Antibody substitutions against 4a-hydroxytetrahydrobiopterin dehydratase

The target is 4a-hydroxytetrahydrobiopterin dehydratase from Deinococcus: MTYDPRMGYDPDRKLSDGDVQARKPAGWWGDDGRLWREVTFDSYQAGVDFAVRVAALAEEQNHHPDIFIFYRRVRLNYFTHDAGGVTERDIQGAGAVNGLLGE

The starting antibody Fv, with VH and VL each numbered sequentially: VH: QVQLVQSGAEVKKPGSSVKVSCKASGYTFTDDYINWVRQAPGQGLEYLGIIYPLYGSTNYNEKFKGRVTITADKSTSTAYMELSSLRSEDTAVYYCARNRITITPGGFGLPVWGQGTMVTVSS VL: DVVMTQSPLSLPVTLGQPASISCRSSQSLKYGGGPSQLYWFQQRPGQSPRRLIYQASKRDSGVPDRFSGSGSGTDFTLKISRVEAEDVGVYYCMQALYALHTFGQGTKLEIK

In silico complex, binder last:
Amino acid sequence: MTYDPRMGYDPDRKLSDGDVQARKPAGWWGDDGRLWREVTFDSYQAGVDFAVRVAALAEEQNHHPDIFIFYRRVRLNYFTHDAGGVTERDIQGAGAVNGLLGE
Amino acid sequence: QVQLVQSGAEVKKPGSSVKVSCKASGYTFTDDYINWVRQAPGQGLEYLGIIYPLYGSTNYNEKFKGRVTITADKSTSTAYMELSSLRSEDTAVYYCARNRITITPGGFGLPVWGQGTMVTVSS
Amino acid sequence: DVVMTQSPLSLPVTLGQPASISCRSSQSLKYGGGPSQLYWFQQRPGQSPRRLIYQASKRDSGVPDRFSGSGSGTDFTLKISRVEAEDVGVYYCMQALYALHTFGQGTKLEIK
Repeated sequence: MTYDPRMGYDPDRKLSDGDVQARKPAGWWGDDGRLWREVTFDSYQAGVDFAVRVAALAEEQNHHPDIFIFYRRVRLNYFTHDAGGVTERDIQGAGAVNGLLGE
Repeated sequence: QVQLVQSGAEVKKPGSSVKVSCKASGYTFTDDYINWVRQAPGQGLEYLGIIYPLYGSTNYNEKFKGRVTITADKSTSTAYMELSSLRSEDTAVYYCARNRITITPGGFGLPVWGQGTMVTVSS
Repeated sequence: DVVMTQSPLSLPVTLGQPASISCRSSQSLKYGGGPSQLYWFQQRPGQSPRRLIYQASKRDSGVPDRFSGSGSGTDFTLKISRVEAEDVGVYYCMQALYALHTFGQGTKLEIK
């Protein structure tokens, strides 16, 4: 149980769809089941390098997206399996990825 | 040069619908998002919603949910915003705006805007 | 929702003098150590909004260097070091932390 009283809610609790729609980070899509983002790159290697940076971020946060590497395109999925959907951890993870993109 | 060109001004009666178009040029239409923002006369900017044209995914401001529909036609590189059940308070200039999804700093946060479309709702 | 509050809402300024516009958000506009997702726009009379500043402090191409942005987290400032006649218009801050963006009320800059 990792409730943070400064936030006023349990970060491991599944969010309602209304909360997800209001709070999903810019550039991210989906609903209370999962968040996703897709990013294109000028080269295949740039996508791989980005995926490696996302993996490092996920290890620091101890919260991991699914990472799909396609030709010059990377897709990320965030959800929390134990919660059965999107939690605050997914919101914060997706937002931190935007930071890696220089957004 | 990246451009967003919108359809012309409209005069509508209360209870009807309006559909504003936003034609994109100068970039690959499916690589970025199209946002819609409105501004009532003498008022500030109000965000309506966004579409990801590649997949047709949309997000709407809850204030307009149920009345606003945003669509995209990939074959003509055109996004549309339709607002139904019009009221006099829907009189506004409607803008489309583009944000990039690339890793290039400055592409996010609505760097490119259309010229605006005046929609007047009067009986 | 993230509430964006600007002050002042009306800003009369003498030509050649500095101007300062404040924007406060109801919550932090950054994730971790990343950049603040705060953007400044200028709207001249009869025109579409034009972006001036991205990520709180970075000036867009073609924006004169008399415009500067500062701040982080919740408190942000747009400064014009020496106001020129062409700067007349309304200035808006916007958060883009969340997919559904919100704008401040606007600050009308006028030459007195």

Every structure and outcome below comes from a computational prediction, and nothing has been measured in the lab.

The first design takes the starting antibody as its template and makes two substitutions, VL Y31E and VL A99I. In CDR-L1, Y31 rests against target P25, Q92 and G95, while A99 in CDR-L3 touches target K24 and shares a backbone hydrogen bond with it. The predicted effect is strongly negative, and no reliable complex emerges. Glutamate may be a poor replacement for a packed ring, or isoleucine may crowd the backbone pairing.

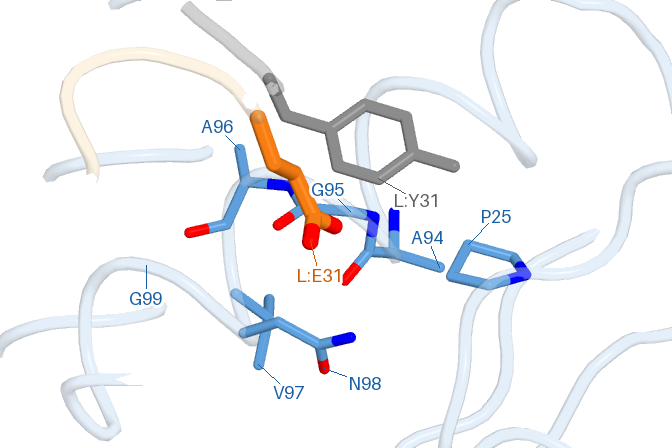
VL Y31E is laid onto the template's pose, with the old side chain in gray, the new one in orange and target residues, including P25 and G95, in blue. Throughout, dashed lines are the polar contacts of just the one model drawn; the discussion ignores those that don't recur across predictions.

The next design combines VH S57P and VH T104R. S57 in CDR-H2 lies against target W29, and T104 in CDR-H3 has no consistent partner. This pair comes out ahead in the prediction and becomes the template. Proline keeps the W29 contact, and arginine forms a salt bridge with target D42. The added charge pair is a plausible reason, though proline may also help by stiffening its loop.

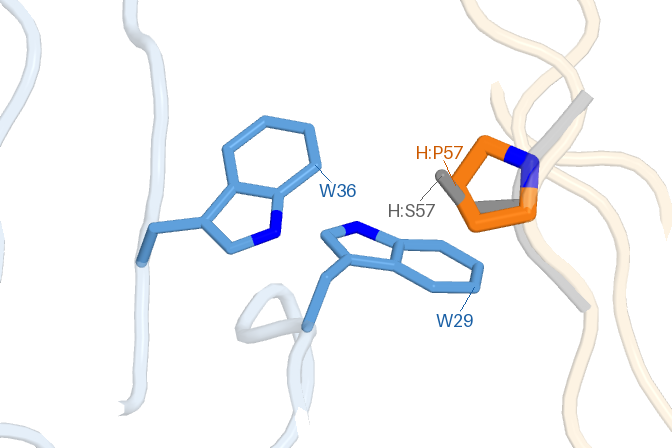
VH S57P is shown beside target W29 and W36.

VH Y33Q is then paired with VH I103D. Y33 in CDR-H1 packs against target G27 and W29, hydrogen bonding to the backbone of the first and also to the second. I103 in CDR-H3 meets target F41 and L101. The combination is predicted to be very harmful, leaving the antibody's placement uncertain. Glutamine lacks the ring's flat surface, and aspartate brings a charge to hydrophobic neighbors, so either could be responsible.

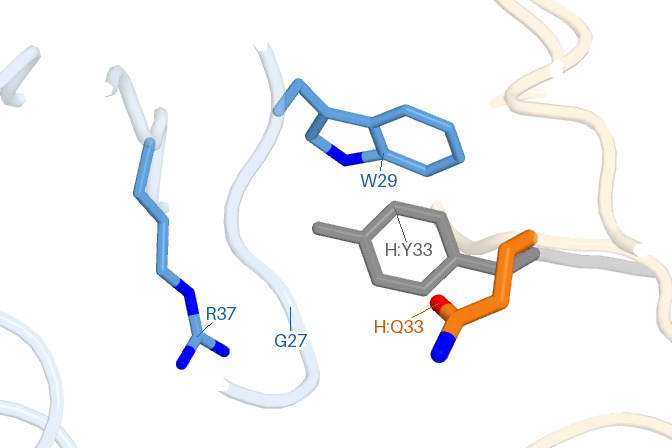
VH Y33Q is overlaid on the template's pose near target G27, W29 and R37.

VH T58W alters a CDR-H2 residue that only grazes target W29. The design falls far behind in the prediction, with no dependable binding geometry. So faint a contact does not explain the loss, but tryptophan's bulk might displace VH P57 and N59, which both lie against W29.

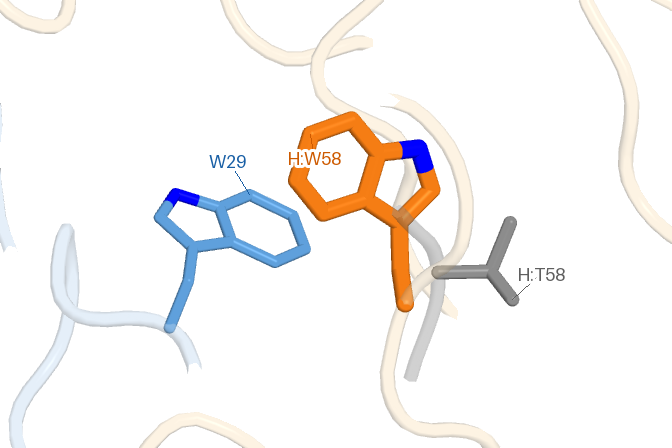
VH T58W is placed on the template's pose next to target W29.

In CDR-L3, VL Y98E replaces a tyrosine that leans on target R23. Its predicted effect is large and negative, and the model cannot settle on a complex. Glutamate might seem a natural partner for arginine, but an aromatic ring can lie along arginine's long side chain, and that packing appears to matter more here than an opposite charge.

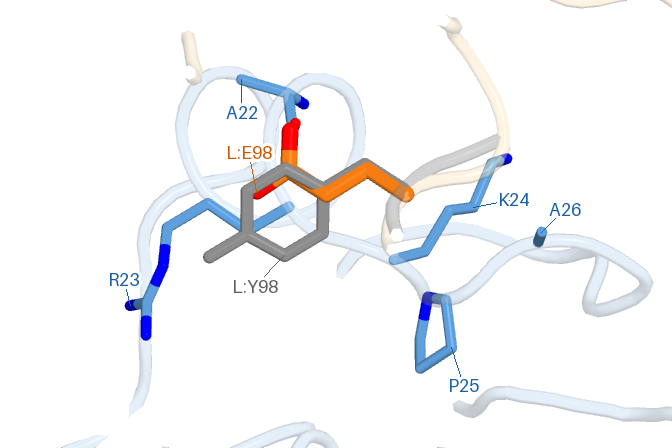
VL Y98E is superimposed on the template's pose alongside target R23, K24 and P25.

Another design joins VH Y55I with VH F108E. Y55 in CDR-H2 contacts W36 and E38 on a target strand and hydrogen bonds to E38. F108 in CDR-H3 covers target A26, G27 and E103. Together the substitutions are predicted to be severely harmful, and no trustworthy pose results. Isoleucine cannot supply the hydrogen bond, and glutamate may be repelled by target E103.

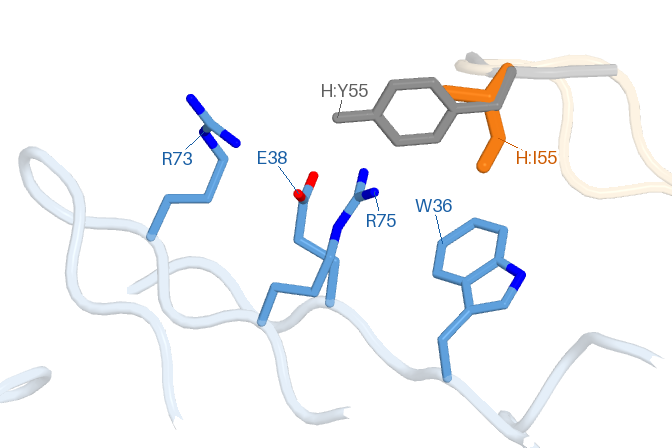
VH Y55I is laid onto the template's pose near target W36, E38, R73 and R75.

VH T58V and VH F108Y come next, changing the threonine at the edge of target W29 and the phenylalanine over target A26, G27 and E103. In the prediction this design comes out far behind, without a well-defined complex. One substitution swaps a hydroxyl for a methyl group and the other adds a hydroxyl. The contacts do not reveal why such modest changes cost so much.

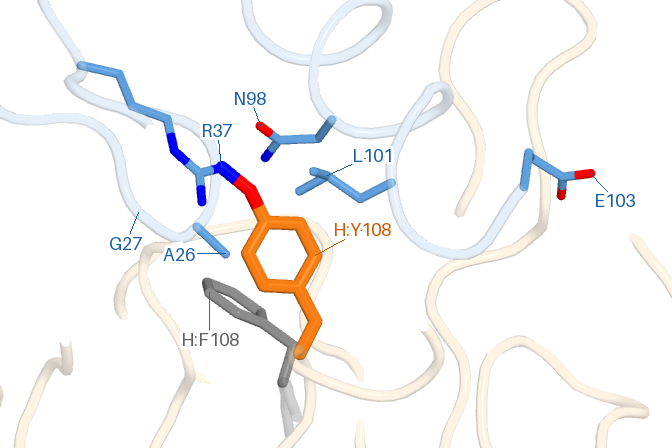
VH F108Y appears with target A26, G27, R37 and E103.

VH I103A shortens the CDR-H3 side chain that sits against target F41 and L101. The predicted effect is positive, and A103 joins VH P57 and R104 in the template. Alanine still reaches F41, and its backbone now hydrogen bonds to the backbone of target T40. The smaller side chain probably lets the loop approach closely enough for the main chains to pair.

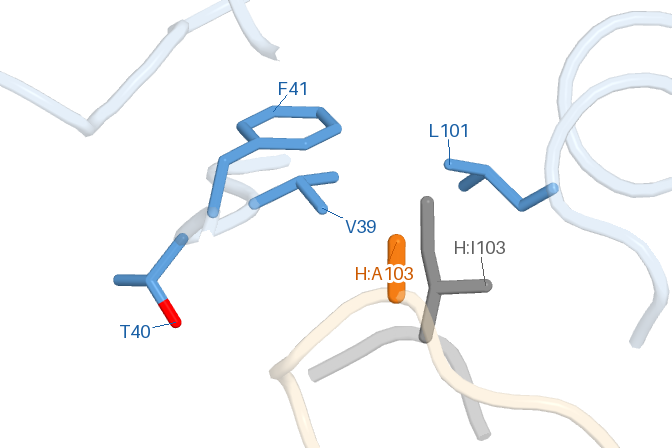
VH I103A is shown with target V39, T40, F41 and L101.

VL Y31T acts alone on the tyrosine that spans target P25 and the helix residues Q92 and G95. It comes out behind in the prediction. Threonine merely brushes target G95 and G99, and a hydrogen bond gained between VH Y55 and target R75 does not make up the difference. The position seems to need the reach and breadth of a ring.

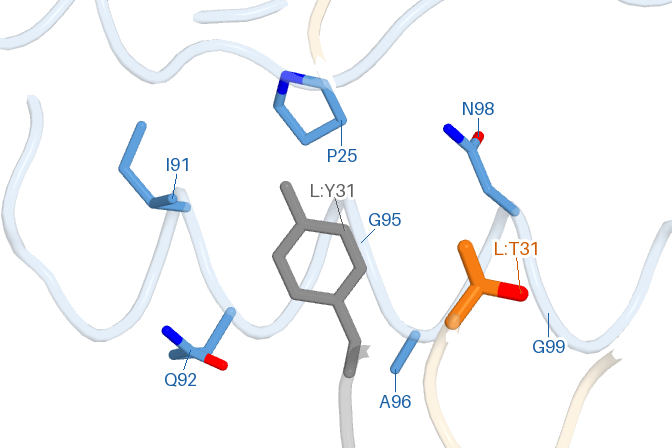
VL Y31T is drawn with target P25, Q92, G95 and G99.

Two CDR-H2 substitutions follow, VH I50L and VH Y52R. Both original residues press against target W29, and Y52 also meets target W36. The pair is predicted to be very harmful. Leucine and arginine each keep a W29 contact, and arginine adds a salt bridge with target E38 but does not pack against W36. The charge pair may be poor compensation for lost aromatic packing, although leucine could share the blame.

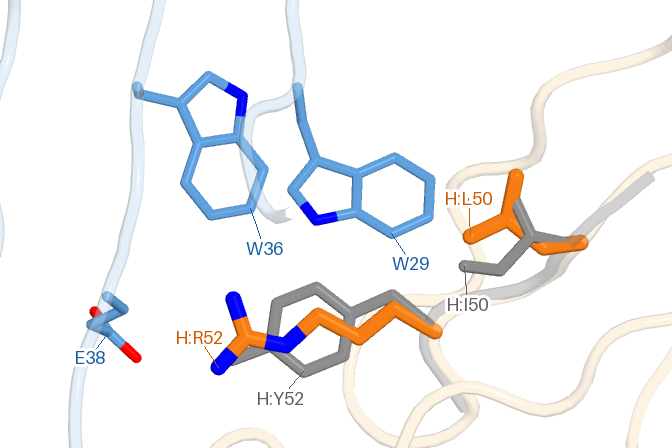
VH Y52R and VH I50L are shown near target W29, W36 and E38.

VH Y33V with VL Y31R replaces a tyrosine in each chain, the first packed and hydrogen bonded at target G27 and W29, the second lying across target P25, Q92 and G95. The predicted effect is sharply negative, with no reliable docking arrangement. Valine has no side-chain hydrogen bond to offer, and flexible arginine probably fits the helix surface less well than a ring.

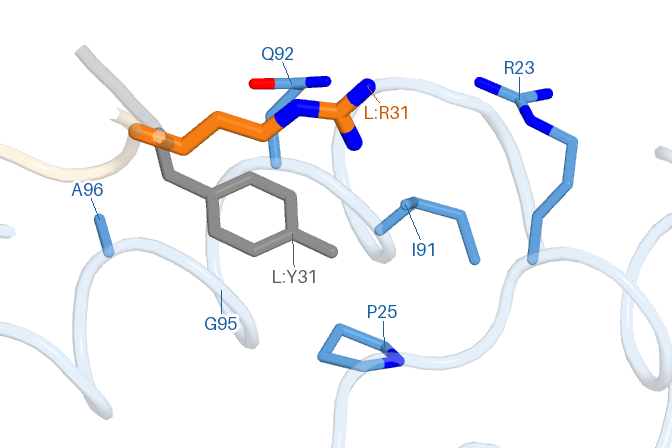
VL Y31R is overlaid on the template's pose by target P25, Q92 and G95.

VH Y52V changes only the tyrosine that touches both target W29 and W36. This design lands far behind in the prediction. Valine retains W29 alone, VH Y55 also loses W36, and VH Y33 loses its hydrogen bonds to G27 and W29. The ring at position 52 therefore seems to hold its neighbors in place as well as making its own contacts.

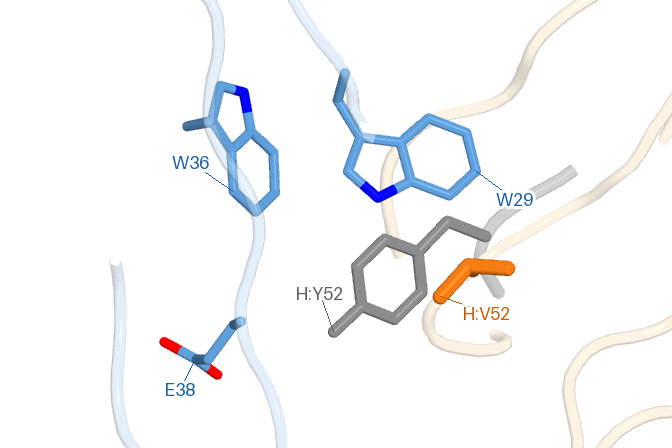
VH Y52V appears beside target W29, W36 and E38.

The following design carries VH F108L and VL A96W. F108 lies over target A26, G27 and E103, and A96 in CDR-L3 just reaches A26. These substitutions are predicted to be highly harmful, and the complex is left unresolved. Leucine offers less flat surface than phenylalanine, while tryptophan may not fit so near the target loop.

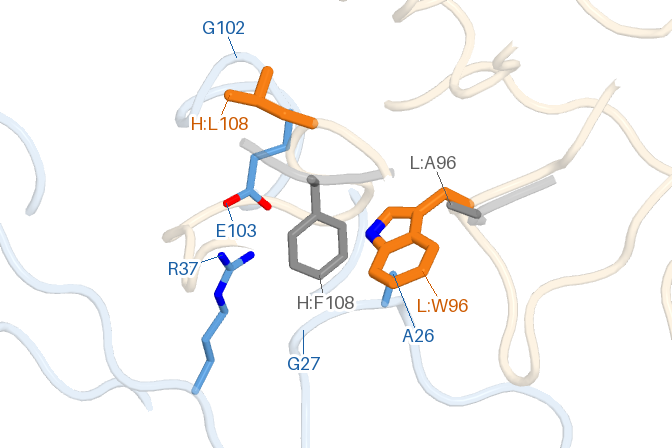
VH F108L and VL A96W are placed on the template's pose around target A26, G27 and E103.

VL A96G and VL H101Y alter two CDR-L3 residues that each make only glancing contact with target A26. The pair is predicted to be helpful, and both enter the template. The new residues still only skim A26. Elsewhere, VH F108 gains packing against target R37, while VL Q37 and Q55 give up their hydrogen bonds to the target backbone at G102 and E103. The local contacts do not explain the gain, which may reflect a small resettling of the loops.

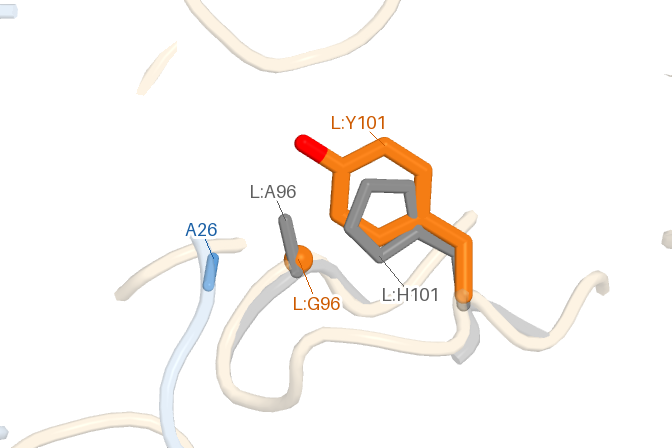
VL A96G and VL H101Y are shown with target A26.

VH Y55Q is combined with VL Y98H. The VH tyrosine packs against target W36 and E38 and hydrogen bonds to E38, and the VL tyrosine rests on target R23. The predicted effect is strongly negative, with no convincing pose. Glutamine can still hydrogen bond and histidine is still aromatic, which suggests that at least one site needs more of tyrosine's size and shape.

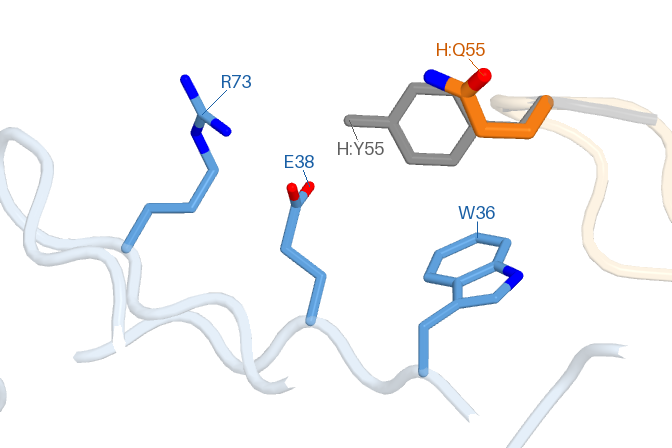
VH Y55Q is superimposed on the template's pose near target W36, E38 and R73.

Next are VH I101L and VL Q55L. I101 in CDR-H3 lightly contacts target E38, V39 and T40, and Q55 in CDR-L2 sits against target E103. The pair is predicted to be harmless but brings no advantage, so the template is unchanged. VH L101 makes a backbone hydrogen bond with target T40, VL L55 packs against target G102 and E103, and VH T102 picks up target F41. Added contacts do not necessarily improve a design.

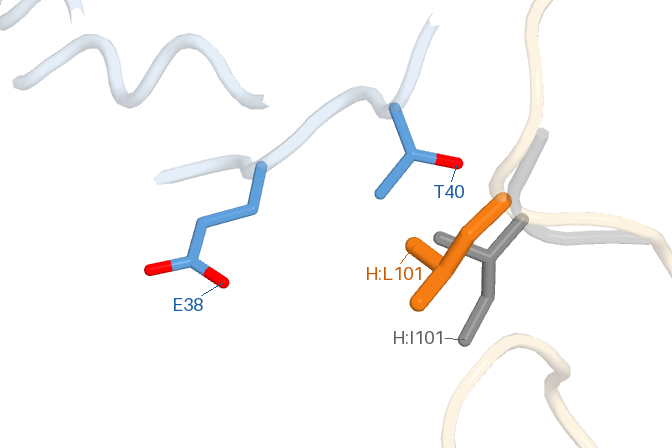
VH I101L is drawn next to target E38 and T40.

VH Y52A and VH F108Y change the ring against target W29 and W36 and the ring that now covers target A26, G27, R37 and E103. The prediction puts this design far behind. Alanine keeps only W29, while Y108 hydrogen bonds to R37 but leaves A26. VH P57 gains W36, and VL Q37 and Q55 regain hydrogen bonds to the target backbone. Losing the Y52 ring is a likely cause, given the valine result, but F108Y has been in a poor design before and may contribute.

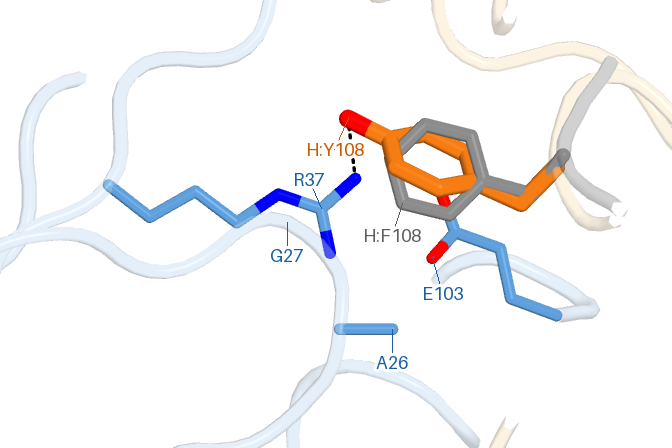
VH F108Y is shown among target A26, G27, R37 and E103.

VH P57T and VL G96N replace the proline against target W29 and the glycine at the fringe of target A26. Their predicted effect is heavily negative, and the antibody has no reliable placement. Proline restricts the backbone and glycine permits tight turns, so either loop may change shape. Asparagine could also crowd position 96, as suspected for tryptophan.

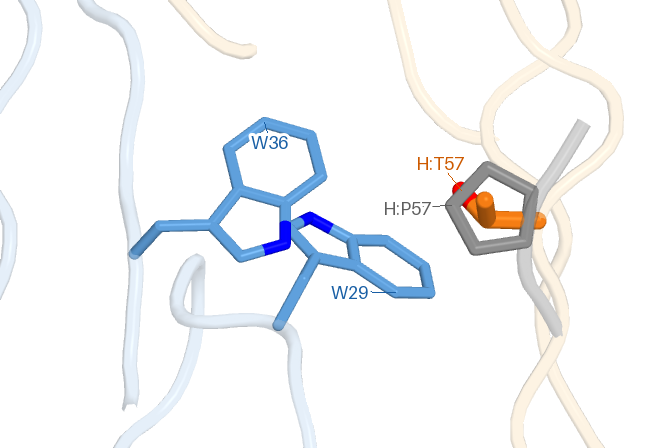
VH P57T is laid onto the template's pose beside target W29 and W36.

The best design overall carries VH S57P, I103A and T104R with VL A96G and H101Y. It comes out far ahead of the start in the prediction, with a confidently modelled interface.

Its sequence is: VH: QVQLVQSGAEVKKPGSSVKVSCKASGYTFTDDYINWVRQAPGQGLEYLGIIYPLYGPTNYNEKFKGRVTITADKSTSTAYMELSSLRSEDTAVYYCARNRITARPGGFGLPVWGQGTMVTVSS VL: DVVMTQSPLSLPVTLGQPASISCRSSQSLKYGGGPSQLYWFQQRPGQSPRRLIYQASKRDSGVPDRFSGSGSGTDFTLKISRVEAEDVGVYYCMQGLYALYTFGQGTKLEIK

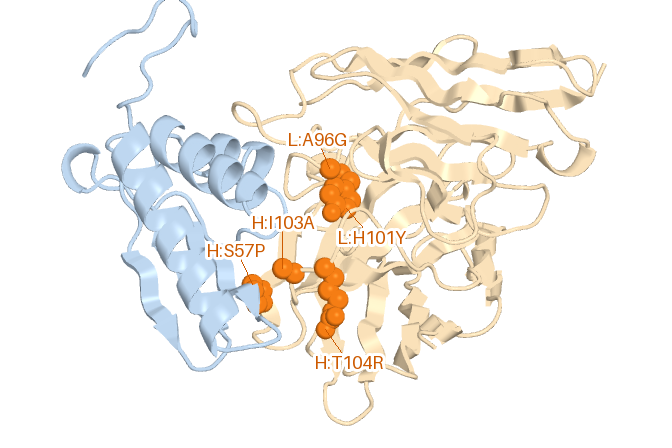
The whole final complex shows the target in pale blue, the antibody in pale orange and the side chains that differ from the start as orange spheres.

For this target, the predictions favor aromatic side chains around the stretch from R23 to W29 and the nearby strand bearing W36 and E38. Single substitutions give the clearest support for tyrosine at VH 52 against the two target tryptophans, at VL 98 against target R23, and at VL 31 across target P25 and the adjacent helix. VH Y33, Y55 and F108 also look worth keeping, although they are only ever changed alongside another residue. Backbone hydrogen bonds from VL L97 and A99 to target A26 and K24 complete this part of the modelled interface.

Around that core, the predictions favor a small residue at VH 103, where alanine pairs with the backbone of target T40. They also favor two combinations whose members are not separated: proline at VH 57 with an arginine at VH 104 that reaches target D42, and glycine at VL 96 with tyrosine at VL 101. They argue against bulk at VH 58 and probably at VL 96, and against trading an interface ring for a smaller or charged side chain, even where the target offers an opposite charge nearby.